# Refining an antibody against a winged helix-turn-helix regulator

The target was a winged helix-turn-helix transcriptional regulator from Paenibacillus.

Target sequence: MNQPNESELPCYPAIVAAIEVISGKWSYSVISQLCQGAQRFNQLHRSLTGISIQSLTDTLRHLEQRGIVIRKVFPTVPVTVEYALTESGMAYSEVLVQMRDWGVKWGVQSPDNGTNSTVGVP

Starting antibody Fv, numbered sequentially along each chain: VH: EVQLVESGGGLVQPGGSLRLSCAASGYDFGSYRINWVRQAPGKGLEWVGWINDYSGDTTYAADFKRRFTFSLDTSKSTAYLQMNSLRAEDTAVYYCAKVTLSGSSGTFKSFVWGQGTLVTVSS VL: DIQLTQSPSSLSASVGDRVTITCSASQDIIKQLNWYQQKPGKAPKVLIYFASRLQSGVPSRFSGSGSGTDFTLTISSLQPEDFATYYCQQKWSTVRTFGQGTKVEIK

Predicted complex (target, then binder):
């Protein structure tokens, strides 16, 4: 006996799309950097300790494909390439605030008695 | 609570040099740009440039990149603006400012400005 | 560099008036524009970021709109404390720029 597939709920494709934005390890960090405004590839790379060039390239491509980041070419000598958040990307940063707030309240607590957080502390 | 405090302003003669400091406190994670903005008396805001407080990367407005240099002392969480070949038109209040993205109480963005330091270039 | 032109350079208005300030960019800046308020002798304070998003703690009488090259700051009902100079700033380029400012005087 099969239960209805919950993936057919009206909001499911929209929720999946939002979740997929941060499916990569570095997506949050890149979005956070670009909230400050446009940056060049090498500036982003130097800002993110431990990211490989390939991982940054893959992350930027992922975010572009989802409409979060736009790649820009400026007519300078030499030509300058910069990355920036789109309107959708800036709006997504507010989703990340809610996720961080949840994580601070609930997600960093350990079930062990050694946690820094307690429920009901004024 | 990120705070920025500028210092090092004062009176200097034309052609002289001066180094401004921007001390940051209320440390947060990630690398963030410290912007320098100036305002001549009775005039508007003018962006000078920024320095990344982690990587040391800089970007300058074109008018300043030959005479002004940003640097860091990461051990003191302090950014510096070295100003050389000063002119009378460099007389201004100099601010540092940043956006922190790790604010605590439900705010993703916190816009922080120092109170400014006055530089007067006069013979 | 991206130029921002504000209009008007100054204005006088009465308490309760609706005030509109415009900022025109020399190219499309994809809503990467902030509005700041500055009172005499004080550091600027952000009002609006990303063209239309109200900063926390800013009264709801302030609003921002626009896209592409044309942006507007609106004060729906001017209050005595809104006497200040207002600036737009773009963050679309790593080389940031400000508009020249708009001084709002209360009659």
């Amino acid at each position: 006996m099969n239960q209805p597939n919950e993936s057919e709920l009206p909001c499911y494709p929209a929720i999946v799309a939002a979740i997929e934005v941060i499916s990569g390890k570095w997506s949050y960090s890149v979005i956070s950097q670009l909230c400050q405004g446009a940056q060049r590839f090498n500036q982003l790379h130097r800002s993110l300790t431990g990211i490989s060039i390939q991982s940054l390239t893959d992350t930027l491509r992922h975010l572009e494909q989802r409409g979060i980041v736009i790649r820009k070419v400026f007519p300078t000598v030499p030509v300058t390439v910069e990355y920036a958040l789109t309107e959708s990307g800036m709006a997504y940063s507010e989703v990340l605030v809610q996720m961080r707030d949840w994580g601070v309240k609930w997600g960093v607590q350990s079930p062990d008695n050694g946690t820094n957080s307690t429920v009901g502390v004024p | 609570e990120v705070q920025l405090v500028e210092s090092g302003g004062g009176l200097v003669q034309p052609g002289g040099s001066l180094r401004l400091s921007c001390a940051a406190s209320g440390y947060d994670f990630g690398s963030y740009r410290i912007n320098w903005v100036r305002q001549a008396p009775g005039k508007g805001l003018e962006w000078v440039g920024w320095i990344n407080d982690y990587s040391g990367d800089t970007t300058y407005a074109a008018d300043f990149k030959r005479r002004f240099t940003f640097s860091l002392d990461t051990s003191k969480s302090t950014a510096y603006l070295q100003m050389n070949s000063l002119r009378a038109e460099d007389t201004a209040v100099y601010y540092c400012a940043k956006v922190t993205l790790s604010g605590s109480s439900g705010t993703f963005k916190s816009f922080v400005w120092g109170q400014g330091t006055l530089v007067t270039v006069s013979s | 560099d991206i130029q921002l032109t504000q209009s008007p350079s100054s204005l006088s208005a009465s308490v309760g008036d609706r005030v509109t300030i415009t900022c025109s960019a020399s190219q499309d800046i994809i809503k990467q524009l902030n509005w700041y308020q500055q009172k005499p002798g004080k550091a600027p304070k952000v009002l609006i970021y990303f063209a239309s998003r109200l900063q926390s703690g800013v009264p709801s009488r302030f609003s921002g709109s626009g896209s592409g090259t044309d942006f507007t700051l609106t004060i729906s009902s001017l209050q005595p404390e809104d006497f200040a100079t207002y600036y737009c700033q773009q963050k679309w380029s790593t080389v940031r720029t400000f508009g020249q400012g708009t001084k709002v005087e209360i009659k």

Every structure and binding outcome here was computed, and none was measured.

## Round 1: Light-chain Thr94

Valine in place of light-chain Thr94, in CDR-L3, left predicted binding about the same and was not kept. Valine added contact with target Arg40 but lacked threonine's side-chain hydrogen bond to Glu82, so gain and loss may have cancelled.

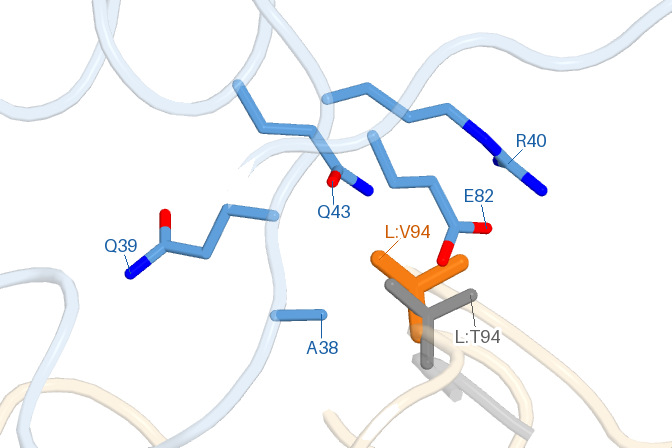
Valine (orange) in place of light-chain Thr94 (gray), with target Ala38, Gln39, Arg40 and Glu82 in blue. Only one of the repeated predictions is pictured each time, with dashes for its possible hydrogen bonds; the text follows the consensus of the predictions, so the two can differ.

## Round 2: Heavy-chain Arg33

Asparagine in place of heavy-chain Arg33, in CDR-H1, was predicted to boost binding and became the baseline. The backbone hydrogen bond to target Gln36 survived, while arginine's bonds to Ala38 and Gln39 disappeared. Light-chain Arg96 gained contact with target Gly37. A shorter side chain may fit this loop more comfortably, though the contacts alone did not explain the gain.

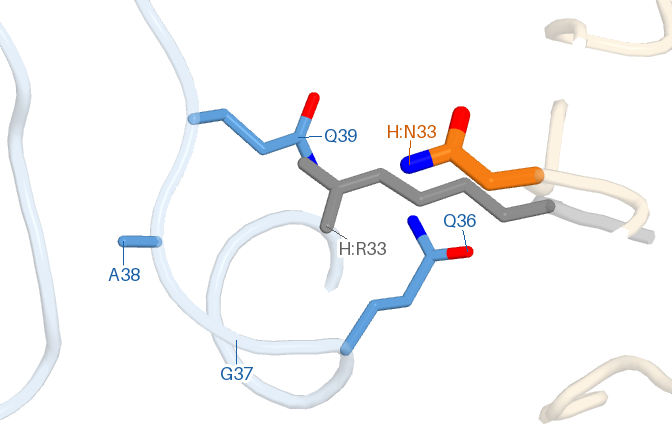
Asparagine in place of heavy-chain Arg33, near target Gln36, Gly37, Ala38 and Gln39.

## Round 3: Light-chain Thr94

Valine in place of light-chain Thr94, retried on the new baseline, was favored by the calculation and carried forward. Again it reached target Arg40 and gave up the side-chain bond to Glu82. This time it also restored a backbone hydrogen bond to Glu82 that the baseline had lost, which may explain the different result.

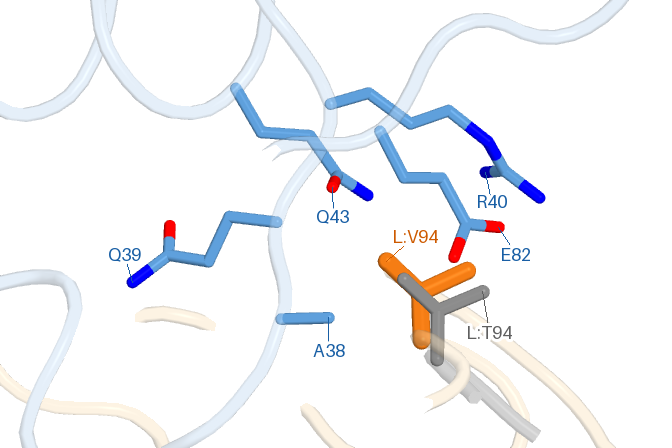
Valine in place of light-chain Thr94, beside target Ala38, Gln39, Arg40 and Glu82.

## Round 4: Heavy-chain Ser104

Alanine in place of heavy-chain Ser104, in CDR-H3, made no appreciable difference to the prediction, so serine stayed. Serine had no consistent target contact, and alanine only grazed target Arg100. A new backbone bond from heavy-chain Gly106 to target Asp101 brought no evident benefit.

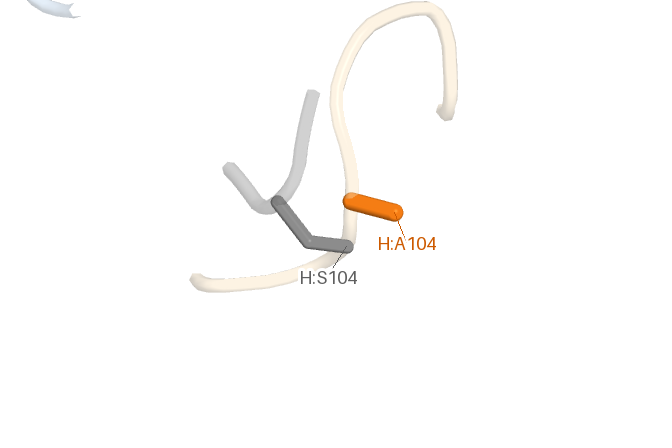
Alanine in place of heavy-chain Ser104, with no target residue close enough to show.

## Round 5: Heavy-chain Ser104

The calculation was also indifferent to glycine in place of heavy-chain Ser104, and the baseline stood. Glycine made no lasting contact. Heavy-chain Thr107 gained a backbone bond to target Arg100, while heavy-chain Phe108 lost touch with target Glu94. The serine hydroxyl appeared dispensable.

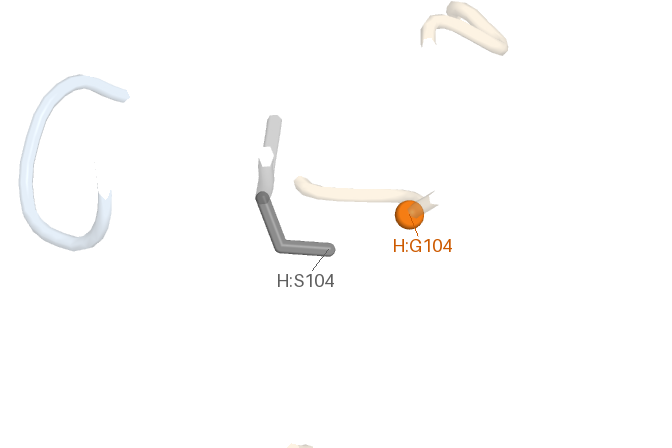
Glycine in place of heavy-chain Ser104, with the old binder overlaid on the new pose and no target residue near enough to draw.

## Round 6: Heavy-chain Asn33

Aspartate in place of heavy-chain Asn33 was expected neither to help nor to hurt, and was set aside. It added hydrogen bonds to target Gln36 and Gln39, but heavy-chain Leu101 lost contact with target Ser32. The cost of stripping water from a charged group may have offset the new bonds.

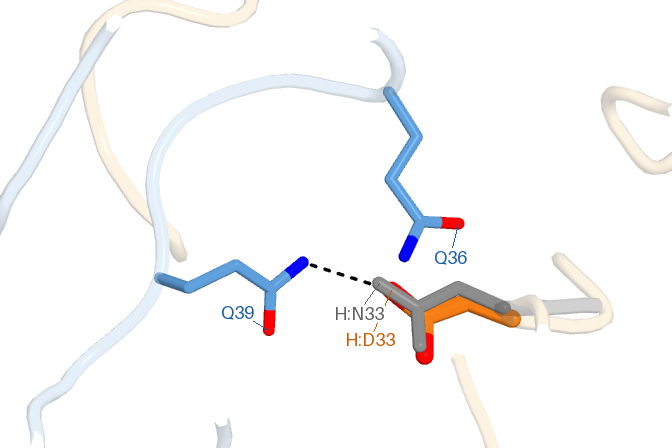
Aspartate in place of heavy-chain Asn33, beside target Gln36 and Gln39.

## Round 7: Heavy-chain Lys109

Leucine in place of heavy-chain Lys109, in CDR-H3, gave a better predicted binder and the next baseline. Lysine had lain against target Cys35 and Met90. Leucine retained only Cys35, but an uncharged side chain plausibly suited these nonpolar surroundings. The loop also gained backbone hydrogen bonds, from heavy-chain Ser102 and Ser104 to target Arg100 and from heavy-chain Gly106 to target Asp101.

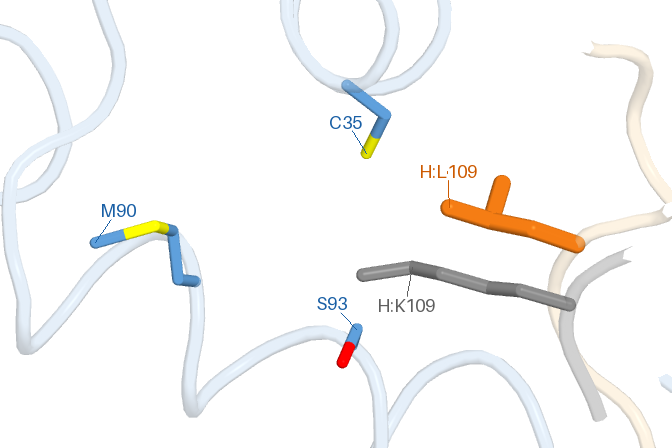
Leucine in place of heavy-chain Lys109, near target Cys35, Met90 and Ser93.

## Round 8: Light-chain Gln32

With asparagine in place of light-chain Gln32, in CDR-L1, predicted binding held level, and glutamine remained. The shorter amide lost a hydrogen bond to the backbone of target Leu85 and contact with Met90. Light-chain Phe50 and Arg53 made new contacts nearby, perhaps compensating.

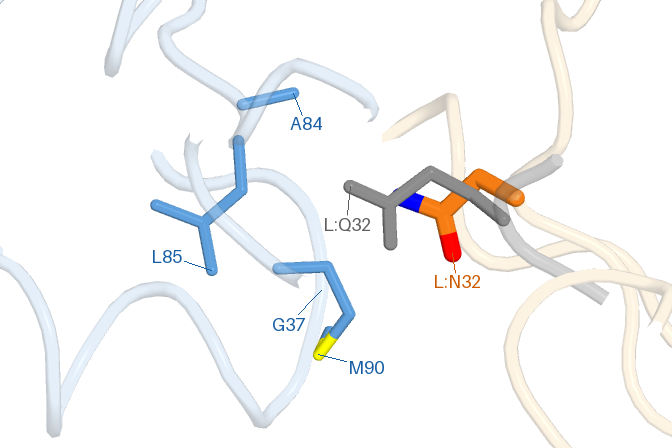
Asparagine in place of light-chain Gln32, near target Gly37, Ala84, Leu85 and Met90.

## Round 9: Heavy-chain Phe29 and Gly103, light-chain Lys31

This round put tyrosine in place of heavy-chain Phe29, methionine in place of heavy-chain Gly103 and serine in place of light-chain Lys31. Together they were expected to help, and all three entered the baseline.

Neither new heavy-chain residue, in CDR-H1 and CDR-H3 respectively, held a contact with the target. In CDR-L1, serine gave up lysine's salt bridge to target Glu87. Meanwhile, light-chain Phe50 settled against target Thr86 and Glu87, and light-chain Tyr49 against target Met90. This aromatic packing may have outweighed the salt bridge, but no single replacement could be credited.

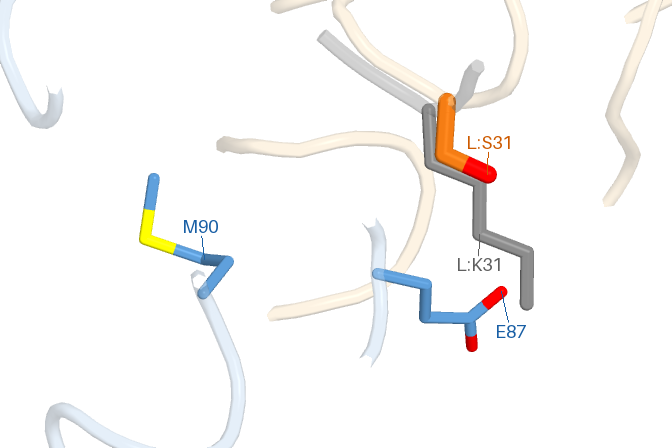
Serine in place of light-chain Lys31, near target Glu87 and Met90.

## Round 10: Heavy-chain Phe108

Aspartate in place of heavy-chain Phe108, in CDR-H3, was predicted to diminish binding and was dropped. The ring had rested on target Cys35, Ser93, Leu96 and Val97, whereas aspartate merely brushed Val97. Neighboring hydrogen bonds to target Arg100 and Asp101 were also lost. A small, charged residue probably could not anchor the loop on this largely hydrophobic patch.

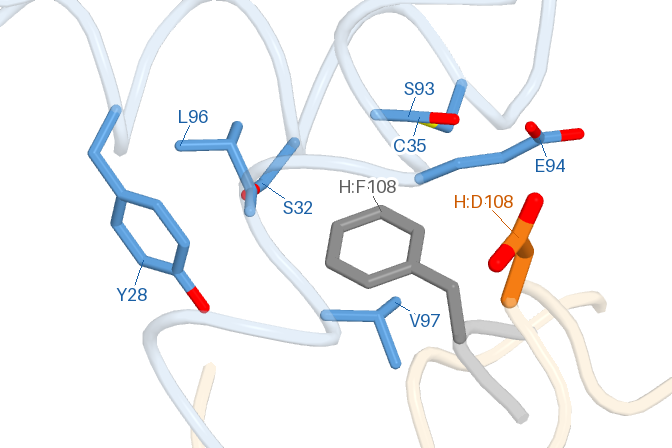
Aspartate in place of heavy-chain Phe108, near target Cys35, Ser93, Leu96 and Val97.

## Round 11: Heavy-chain Ser55 and Gly106, light-chain Phe50

Glutamate in place of heavy-chain Ser55, phenylalanine in place of heavy-chain Gly106 and valine in place of light-chain Phe50 were tried together. The calculation strongly disfavored the set, and none was kept.

In CDR-H2, glutamate scarcely reached target Arg46, which serine had contacted. In CDR-H3, phenylalanine lost glycine's backbone bond to target Asp101. In CDR-L2, valine held target Met90 but lost Thr86 and Glu87. Any of these losses could have contributed.

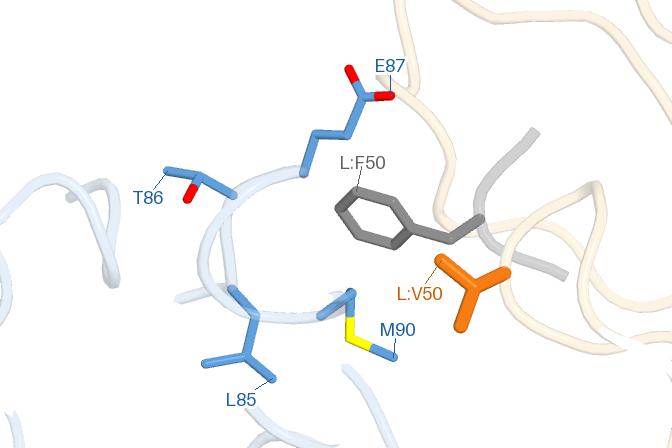
Valine in place of light-chain Phe50, near target Thr86, Glu87 and Met90.

## Round 12: Heavy-chain Asn33

A second try of aspartate in place of heavy-chain Asn33 again left the prediction essentially unchanged, so asparagine stayed. Aspartate bonded to target Gln39 and leaned against Gln36. As before, extra polar contact did not translate into a predicted gain.

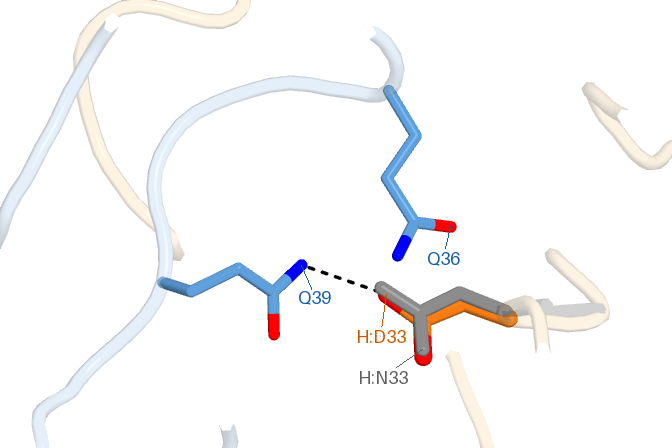
Aspartate in place of heavy-chain Asn33, next to target Gln36 and Gln39.

## Round 13: Heavy-chain Thr59

Tryptophan in place of heavy-chain Thr59, in CDR-H2, produced a poorer predicted binder and was discarded. Threonine's hydrogen bond to target Gln43 vanished. The ring met target Arg40, but light-chain Val94 lost its own contact there, suggesting that the added bulk displaced an existing interaction.

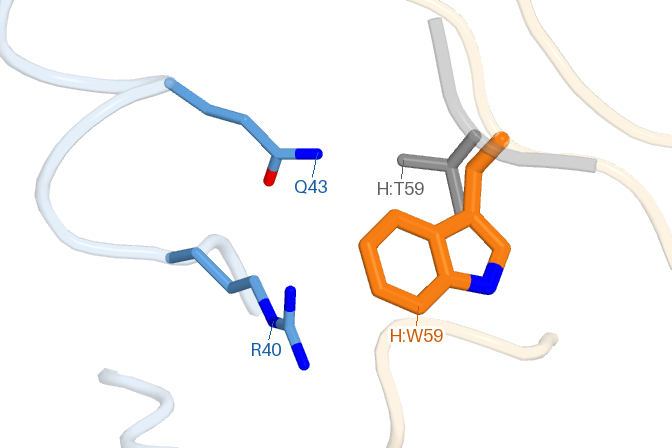
Tryptophan in place of heavy-chain Thr59, beside target Arg40 and Gln43.

## Round 14: Light-chain Phe50

Isoleucine in place of light-chain Phe50 was expected to hurt, and phenylalanine was retained. Like valine, it touched target Met90 but missed Thr86 and Glu87. This lone replacement suggested that the ring's reach mattered beyond simple hydrophobicity.

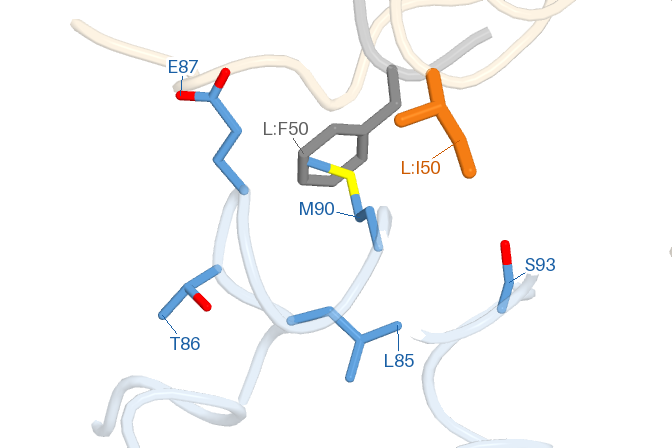
Isoleucine in place of light-chain Phe50, near target Thr86, Glu87 and Met90.

## The resulting design

The best design was the baseline from round 9, a far better predicted binder than the start, with a confidently modelled interface. It carried heavy-chain Tyr29, Asn33, Met103 and Leu109, and light-chain Ser31 and Val94.

Final sequence: VH: EVQLVESGGGLVQPGGSLRLSCAASGYDYGSYNINWVRQAPGKGLEWVGWINDYSGDTTYAADFKRRFTFSLDTSKSTAYLQMNSLRAEDTAVYYCAKVTLSMSSGTFLSFVWGQGTLVTVSS VL: DIQLTQSPSSLSASVGDRVTITCSASQDIISQLNWYQQKPGKAPKVLIYFASRLQSGVPSRFSGSGSGTDFTLTISSLQPEDFATYYCQQKWSVVRTFGQGTKVEIK

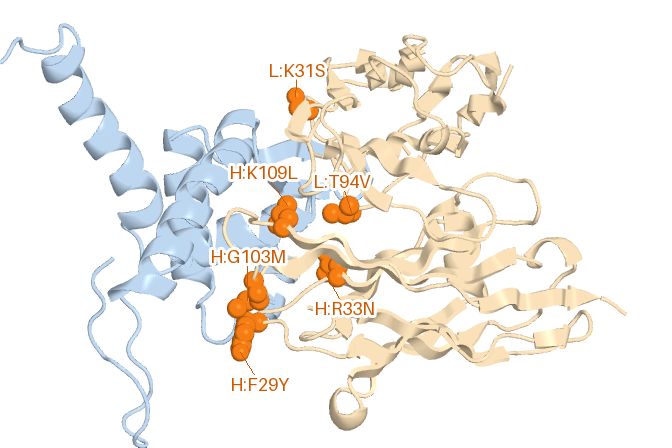
The final complex, with the target pale blue, the binder pale orange and the side chains that differ from the start as orange spheres.

## What this target wants

The predictions favored nonpolar side chains against the target's helices: phenylalanine at heavy-chain 108 for Cys35, Leu96 and Val97, leucine at heavy-chain 109 for Cys35, and an aromatic ring at light-chain 50 for Thr86, Glu87 and Met90. Around target Gln36 to Gln43, they favored compact residues: asparagine or aspartate at heavy-chain 33, threonine at heavy-chain 59 and, depending on context, valine at light-chain 94.

The modelled interface also included CDR-H3 hydrogen bonds to target Arg100 and Asp101, light-chain Trp92 against target Ile70, Lys72 and Ala84, and salt bridges from heavy-chain Asp57 to target Arg46 and light-chain Arg53 to target Glu94. The tryptophan and both salt-bridging residues were never varied.

The calculations argued against charge at heavy-chain 108 or 109, bulk at heavy-chain 33 or 59, and smaller branched side chains at light-chain 50.